# Mutations in a minibinder against a Thalassotalea glutathione S-transferase family protein

The target is a glutathione S-transferase family protein from Thalassotalea. Its site spans helices and loops, with aromatic side chains bordered by lysines and arginines.

Target sequence: MKIVLYEYAPTRSARVHWVLAELKIPYESKAAKQLFGSDELKQVHPLGKIPAMLVDGQPLIESVAMCTFLADSKPEGNLIPSTGTFHRAQHEQWCSFILSEVEAHLWSDARNTFVYREDRRIDAIFKQNKFELSRSLAVIEAHLNDNAFMLGDHFSVTDIIVSYTTLWAEKTGHCENFPAIKAYHRKLLEMEHCPYTPPE

Starting 78-residue minibinder: GLQDKVIMVLLFLDDGDILKASINIFDEIEEEYPGLTDDEILDKLIAGMKKWIKENGKEEFIDDYEHTIEVVKEMVNQ

Co-folded model of the target and the binder:
Amino acid sequence: MKIVLYEYAPTRSARVHWVLAELKIPYESKAAKQLFGSDELKQVHPLGKIPAMLVDGQPLIESVAMCTFLADSKPEGNLIPSTGTFHRAQHEQWCSFILSEVEAHLWSDARNTFVYREDRRIDAIFKQNKFELSRSLAVIEAHLNDNAFMLGDHFSVTDIIVSYTTLWAEKTGHCENFPAIKAYHRKLLEMEHCPYTPPE
Amino acid sequence: GLQDKVIMVLLFLDDGDILKASINIFDEIEEEYPGLTDDEILDKLIAGMKKWIKENGKEEFIDDYEHTIEVVKEMVNQ
């Protein structure tokens, strides 16, 4: 299996980098900033964005799909539950939850902060997103009070996927009241292959 | 560096063609005008990119692009 990953360290490509390192999967890294929007990158990602991955020359997009595929490709690595099990359903549950209930609101905040001018910027959105994030992060907080990792007692690809986004939430000030999430981040940031950066 | 800050903020603008052009024009500015201040580089970047955006049919991004780079200016002047 030949893997090429288009990556840029601060992006969600860091999820894929961690899975590859954790499973010791050899790959070709394409990390030059001149690749953004390039014709080469657009052959892999229709919008010319990172992360993008080639698997034996076949394009795959979405960091969560990449992480799940890579984890499944090395079942001896024990990084993902088998298909058809309840724990595998829980992996899919947390991937869906983190993208729709957490990450979407963080993205909205970032676009209203960095991109939109006054005529498109919705100042009230920050209060709405704070409300939604406090509810969704409380679900994850309660879960982590009872579990060492997202799928129970053992580290899995689910933690790689989820912690990128919960760490993003901590870095943007949404985890002040969530000590289990913060402790979870400190534990994961100490892991040998974790490429994520700590909050300031 | 300054270009890395531009890239980071432009990732949220979420347009690969604009990001590519911004990187290229930034590189051209630094090559053609060595010794410019951060503000001078960013002002030239805005001017060059407004032209590029118009020429490439992305006019809906002009105001957002300018604002995005003004955010970078605020970041580097703190």

All structures and binding outcomes here are computational predictions, and none has been measured. Each round mutates the template, the best design so far, and is compared with it.

## Round 1: Leu11Met + Asp64His

Leu11Met + Asp64His comes out far behind in the prediction. In binder helix 1, Met11 keeps target Phe36 and adds target Thr11. In helix 4, His64 trades a salt bridge with target Arg120 for hydrogen bonds to the target's Phe114 and Val115 backbone. The pose shifts, and the binder's backbone loses its hydrogen bonds to target Arg111. Either mutation could be responsible.

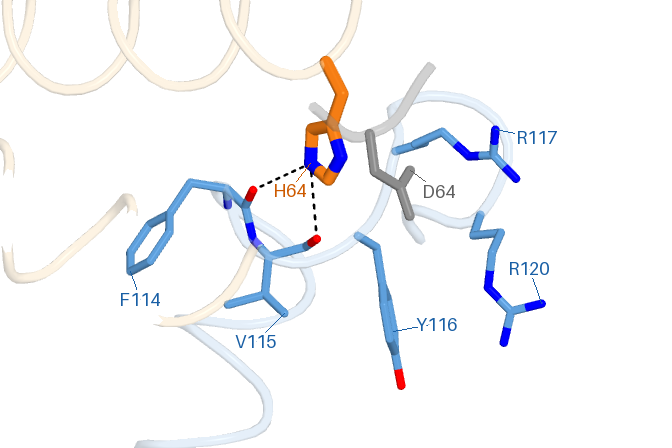
Asp64His (old side chain gray, new orange) beside target Phe114, Val115, Arg117 and Arg120 (blue). These views use one predicted model apiece and draw its polar contacts as dashes; some don't hold up in repeat predictions, and the text doesn't count them.

## Round 2: Phe12Leu + Gly16Gln

Phe12Leu + Gly16Gln comes out about level and is not kept. Leu12 in helix 1 retains target Trp107, Ala110 and Phe114 but loses Trp168, while Gln16 in helix 2 reaches target Lys49. An aliphatic side chain may suffice at position 12, unless the two changes offset each other.

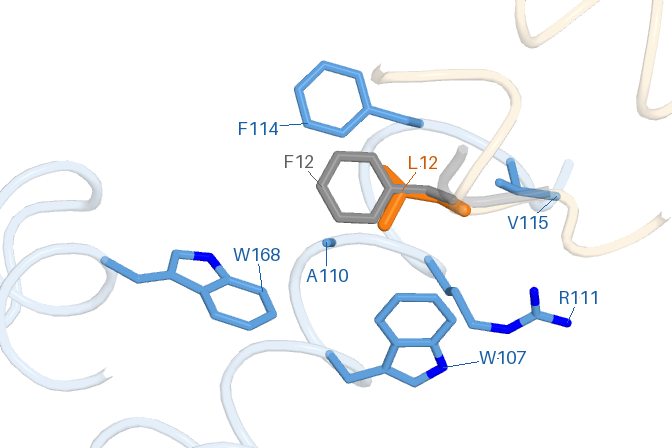
Phe12Leu among target Trp107, Ala110, Phe114 and Trp168.

## Round 3: Val9Leu

The prediction puts Val9Leu ahead, and it becomes the template. This helix 1 position rests against target Phe114 before and after, so the longer leucine plausibly covers the ring better. The gain comes despite a lost hydrogen bond between binder Gln3 and target Lys33.

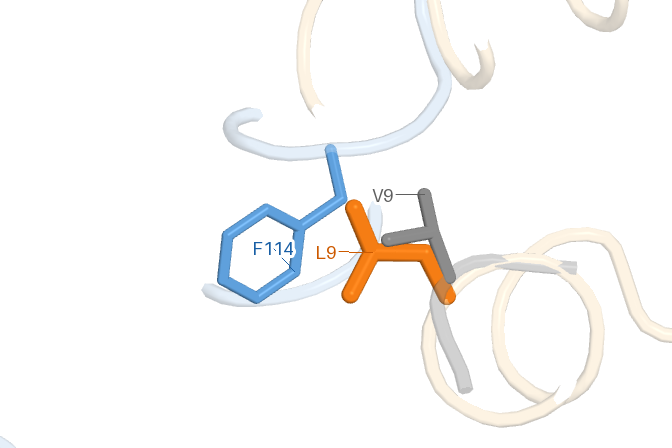
Val9Leu beside target Phe114.

## Round 4: Met8Trp + Ile23Thr

Met8Trp + Ile23Thr falls far behind. Trp8 in helix 1 meets target Pro10, as methionine does. In helix 2, the smaller, polar Thr23 keeps target Lys33 but loses Phe36, and the backbone of binder Leu13 releases target Arg111. Reduced nonpolar cover of Phe36 may contribute, as may tryptophan's bulk.

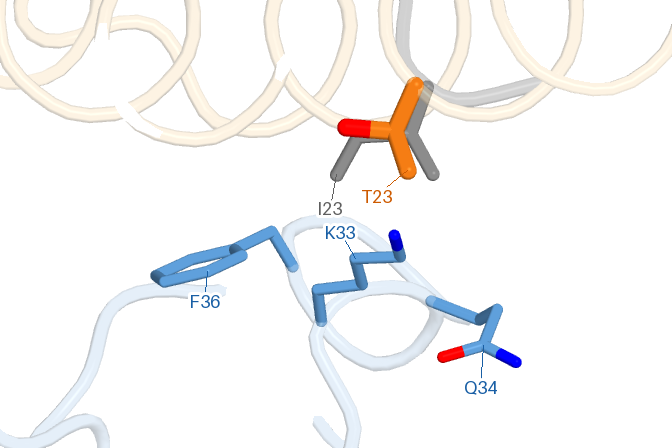
Ile23Thr near target Lys33, Gln34 and Phe36.

## Round 5: Leu9Phe + Asp14Asn

With Leu9Phe + Asp14Asn, the design lands far behind in the prediction. Binder Phe9 still contacts target Phe114. In the loop after helix 1, neutral Asn14 reduces a salt bridge with target Lys49 to a hydrogen bond and leaves target Trp107. Binder Leu13 again loses its bond to target Arg111. The missing charge is a plausible cause, though it is not tested alone.

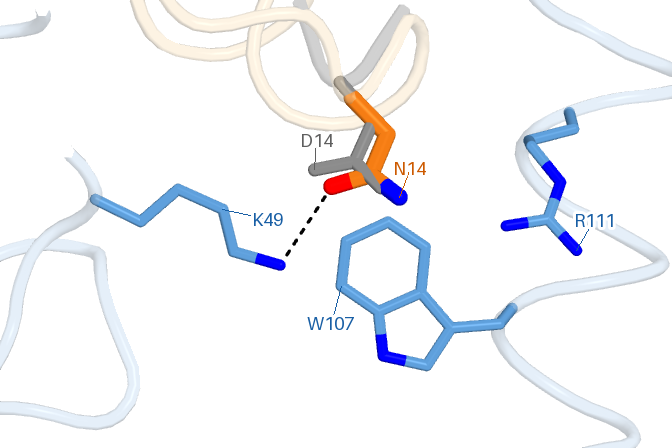
Asp14Asn with target Lys49, Trp107 and Arg111.

## Round 6: Leu11Ile + Asp63Gln

Leu11Ile + Asp63Gln roughly ties with the template, which stays. Binder Ile11 only grazes target Phe36, where leucine sits snugly. Gln63 in helix 4 lies against target Arg117 as aspartate does, suggesting that this contact needs no negative charge.

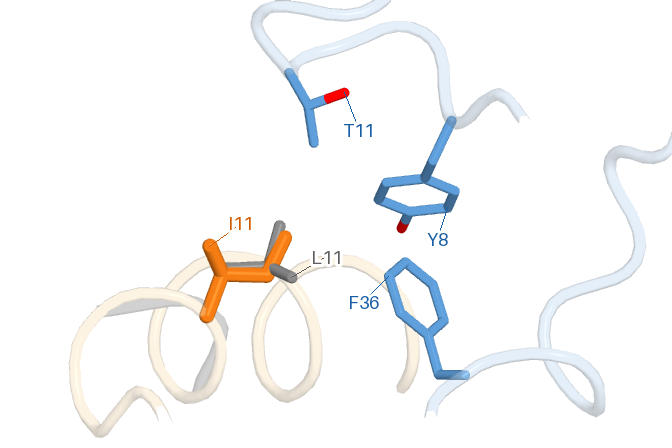
Leu11Ile near target Tyr8, Thr11 and Phe36.

## Round 7: Asp4Leu + Leu11Trp + Asp14Gly + Asp17Glu

Asp4Leu + Leu11Trp + Asp14Gly + Asp17Glu comes out far behind. In the template, binder Asp4, Asp14 and Asp17 pair with target Lys33, Lys49 and Lys42, respectively, and binder Leu11 meets target Phe36. The variant cannot be placed reliably, so its contacts are unknown. Removing two acids while adding a bulky ring may spoil both charge pairing and fit.

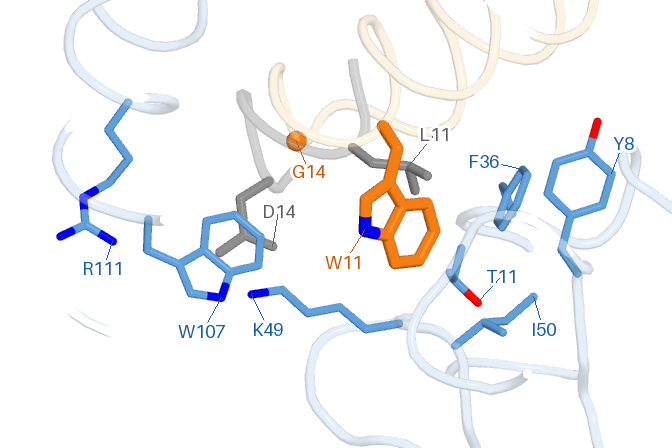
Leu11Trp + Asp14Gly with target Phe36, Lys49, Trp107 and Arg111.

## Round 8: Asp4Glu + Ile53Met

Asp4Glu + Ile53Met moves ahead in the prediction, and both mutations are carried forward. Glu4 in helix 1 gives up a hydrogen bond to target Tyr8 and a salt bridge with target Lys33. That lysine instead pairs with binder Asp27 and hydrogen-bonds to binder Gln3. Position 53, in helix 3, has no lasting target contact with either residue. The rearrangement may explain the gain, but an effect of Met53 on the fold cannot be excluded.

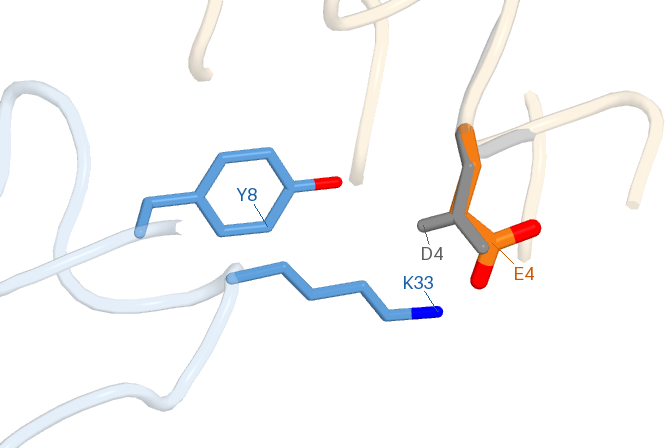
Asp4Glu beside target Tyr8 and Lys33.

## Round 9: Lys20Glu + Glu70Leu

The prediction places Lys20Glu + Glu70Leu behind. Position 20 in helix 2 still touches target Gly37 after the charge reversal. In helix 4, Leu70 forfeits glutamate's salt bridge with target Arg117, the more visible loss, although either mutation could matter.

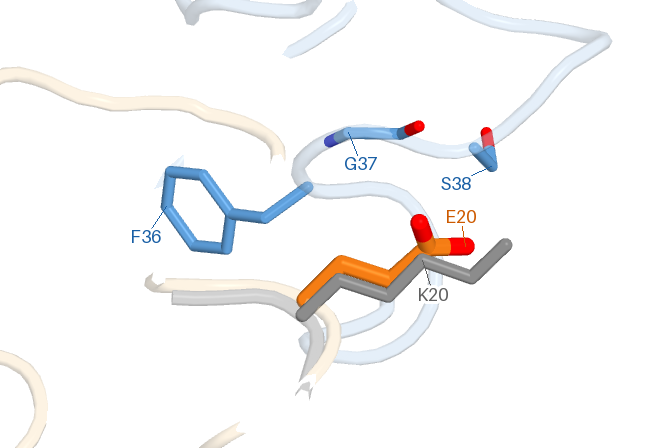
Lys20Glu near target Phe36, Gly37 and Ser38.

## Round 10: Gln3Glu + Lys20His + Asn24Gln + Phe26His

Gln3Glu + Lys20His + Asn24Gln + Phe26His comes out ahead and becomes the template. Glu3 in helix 1 turns a hydrogen bond with target Lys33 into a salt bridge. Where binder Lys20 meets only target Gly37, His20 lies along Phe36, Gly37 and Ser38 and hydrogen-bonds to the target backbone at Gln34 and Phe36. Helix 2 positions 24 and 26 make no persistent target contact. The contacts point to Glu3 and His20, but neither is isolated.

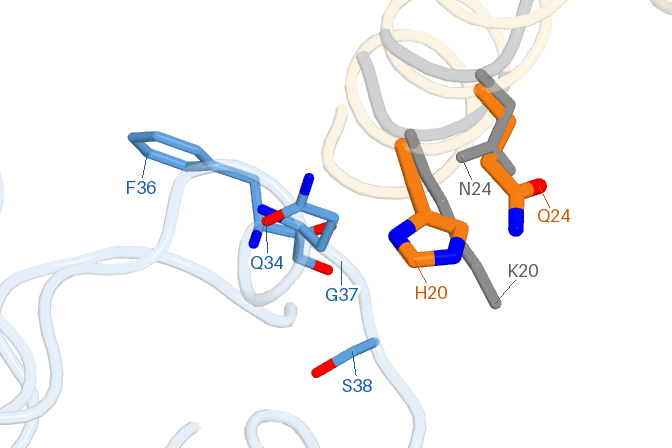
Lys20His + Asn24Gln with target Gln34, Phe36, Gly37 and Ser38.

## Round 11: Leu11Ile

Leu11Ile alone leaves the prediction essentially unchanged and is not adopted. Binder Ile11 loses target Thr11 but keeps Phe36, so a similarly sized aliphatic residue appears to serve equally well.

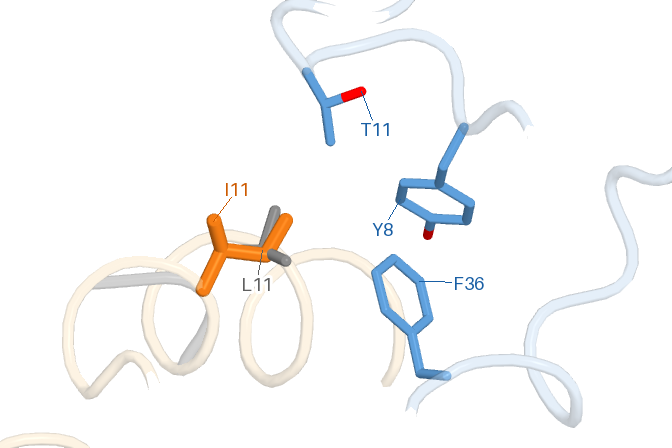
Leu11Ile beside target Tyr8, Thr11 and Phe36.

## Round 12: Ile23Tyr + Glu60Asp

Ile23Tyr + Glu60Asp finishes far behind. Binder Tyr23 keeps target Lys33 but exchanges Phe36 for Gln34, perhaps because its ring cannot fit where isoleucine does. In helix 4, Asp60 loses the hydrogen bond between the binder's backbone and target Arg120. Either loss could contribute.

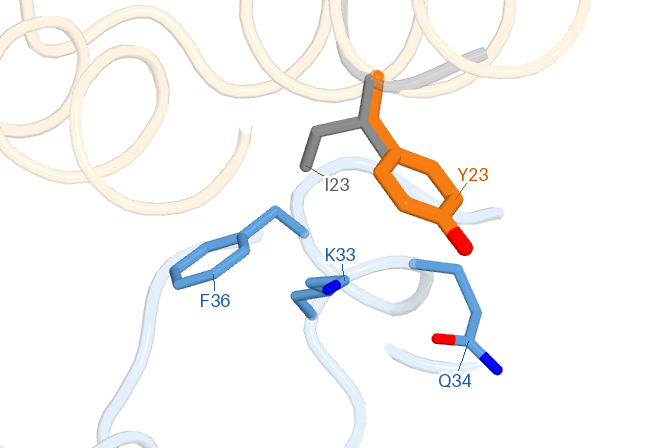
Ile23Tyr near target Lys33, Gln34 and Phe36.

## Round 13: Glu3Gln + His20Arg + Ile23Val + Thr68Ile

Glu3Gln + His20Arg + Ile23Val + Thr68Ile falls behind in the prediction. Binder Gln3 returns to a hydrogen bond with target Lys33. Target Phe36 loses both its backbone hydrogen bond with binder position 20 and its packing with position 23. In helix 4, Ile68 swaps a hydrogen bond to the backbone of target Phe114 for contact with Val115. The cost cannot be divided among these changes.

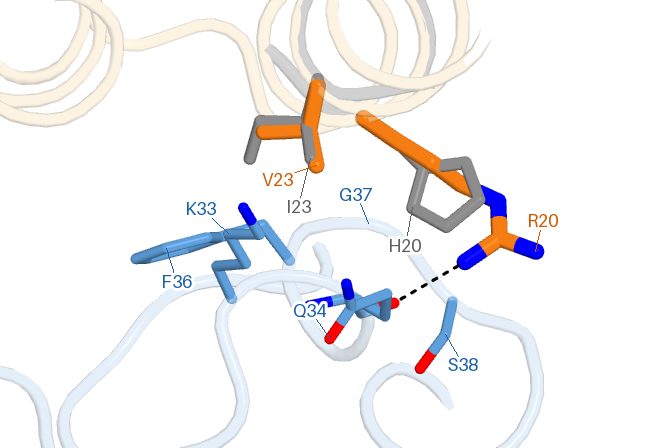
His20Arg + Ile23Val with target Lys33, Gln34, Phe36, Gly37 and Ser38.

## Round 14: Asp27Gln + Glu60His

Asp27Gln + Glu60His comes out far behind. In the template, Asp27 of helix 2 pairs with target Lys33, and the backbone of binder Glu60 bonds to target Arg120. The variant's pose is too uncertain to interpret, though removing two acids plausibly suits this basic site poorly.

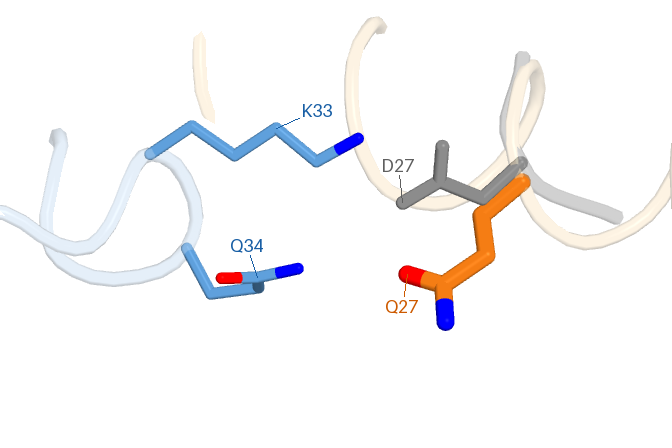
Asp27Gln, laid onto the template's pose, near target Lys33 and Gln34.

## Round 15: Thr68Val

Thr68Val draws about level in the prediction, and the template stands. Binder Val68 lacks the hydroxyl that bonds to the backbone of target Phe114, but it leans on target Val115. The nonpolar contact may compensate for the lost bond.

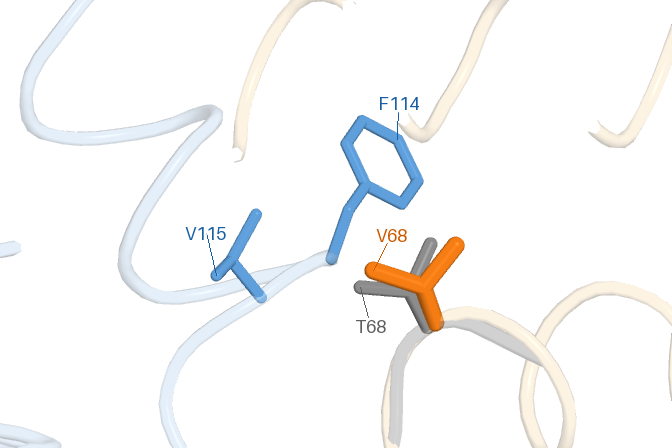
Thr68Val beside target Phe114 and Val115.

## Gln3Glu + Asp4Glu + Val9Leu + Lys20His + Asn24Gln + Phe26His + Ile53Met

The best design is the round 10 template, which carries these seven mutations. It comes out far ahead of the start, with a confidently predicted interface.

Final sequence: GLEEKVIMLLLFLDDGDILHASIQIHDEIEEEYPGLTDDEILDKLIAGMKKWMKENGKEEFIDDYEHTIEVVKEMVNQ

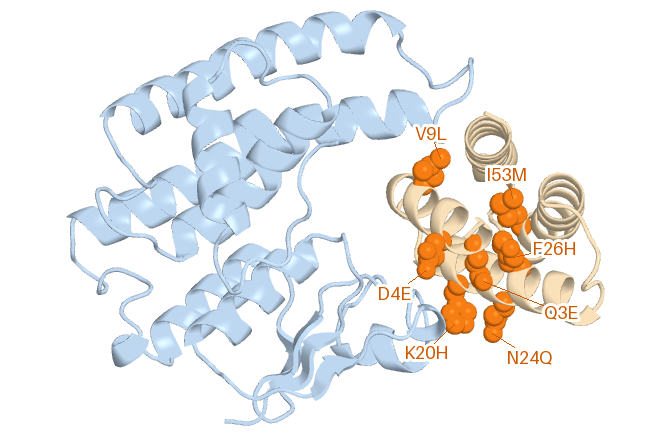
The final complex, with the target pale blue, the binder pale orange and the mutated side chains as orange spheres.

## What the target wants from a binder

The predictions favor a hydrophobic center of moderately sized side chains. Binder Leu9, the only gain traced to a single mutation, covers target Phe114 alongside binder Val71 and Phe12, where leucine also seems tolerated. Target Phe36 is met by binder Leu19, Ile23 and either leucine or isoleucine at position 11, while binder His20 bonds to the target backbone there.

Around this center, the predictions favor binder acids facing the target's basic residues: Glu3 and Asp27 at Lys33, Asp14 at Lys49, Asp17 at Lys42, Asp64 at Arg120 and Glu66 at Arg117. The binder's charge at position 63 and hydroxyl at 68 appear dispensable.

The changes to avoid are inferred from combined mutations. Designs fall behind in the prediction when they remove acids at binder positions 14, 27, 64 or 70, place large aromatics at 8, 9 or 11, or replace Ile23 with a residue that loses target Phe36.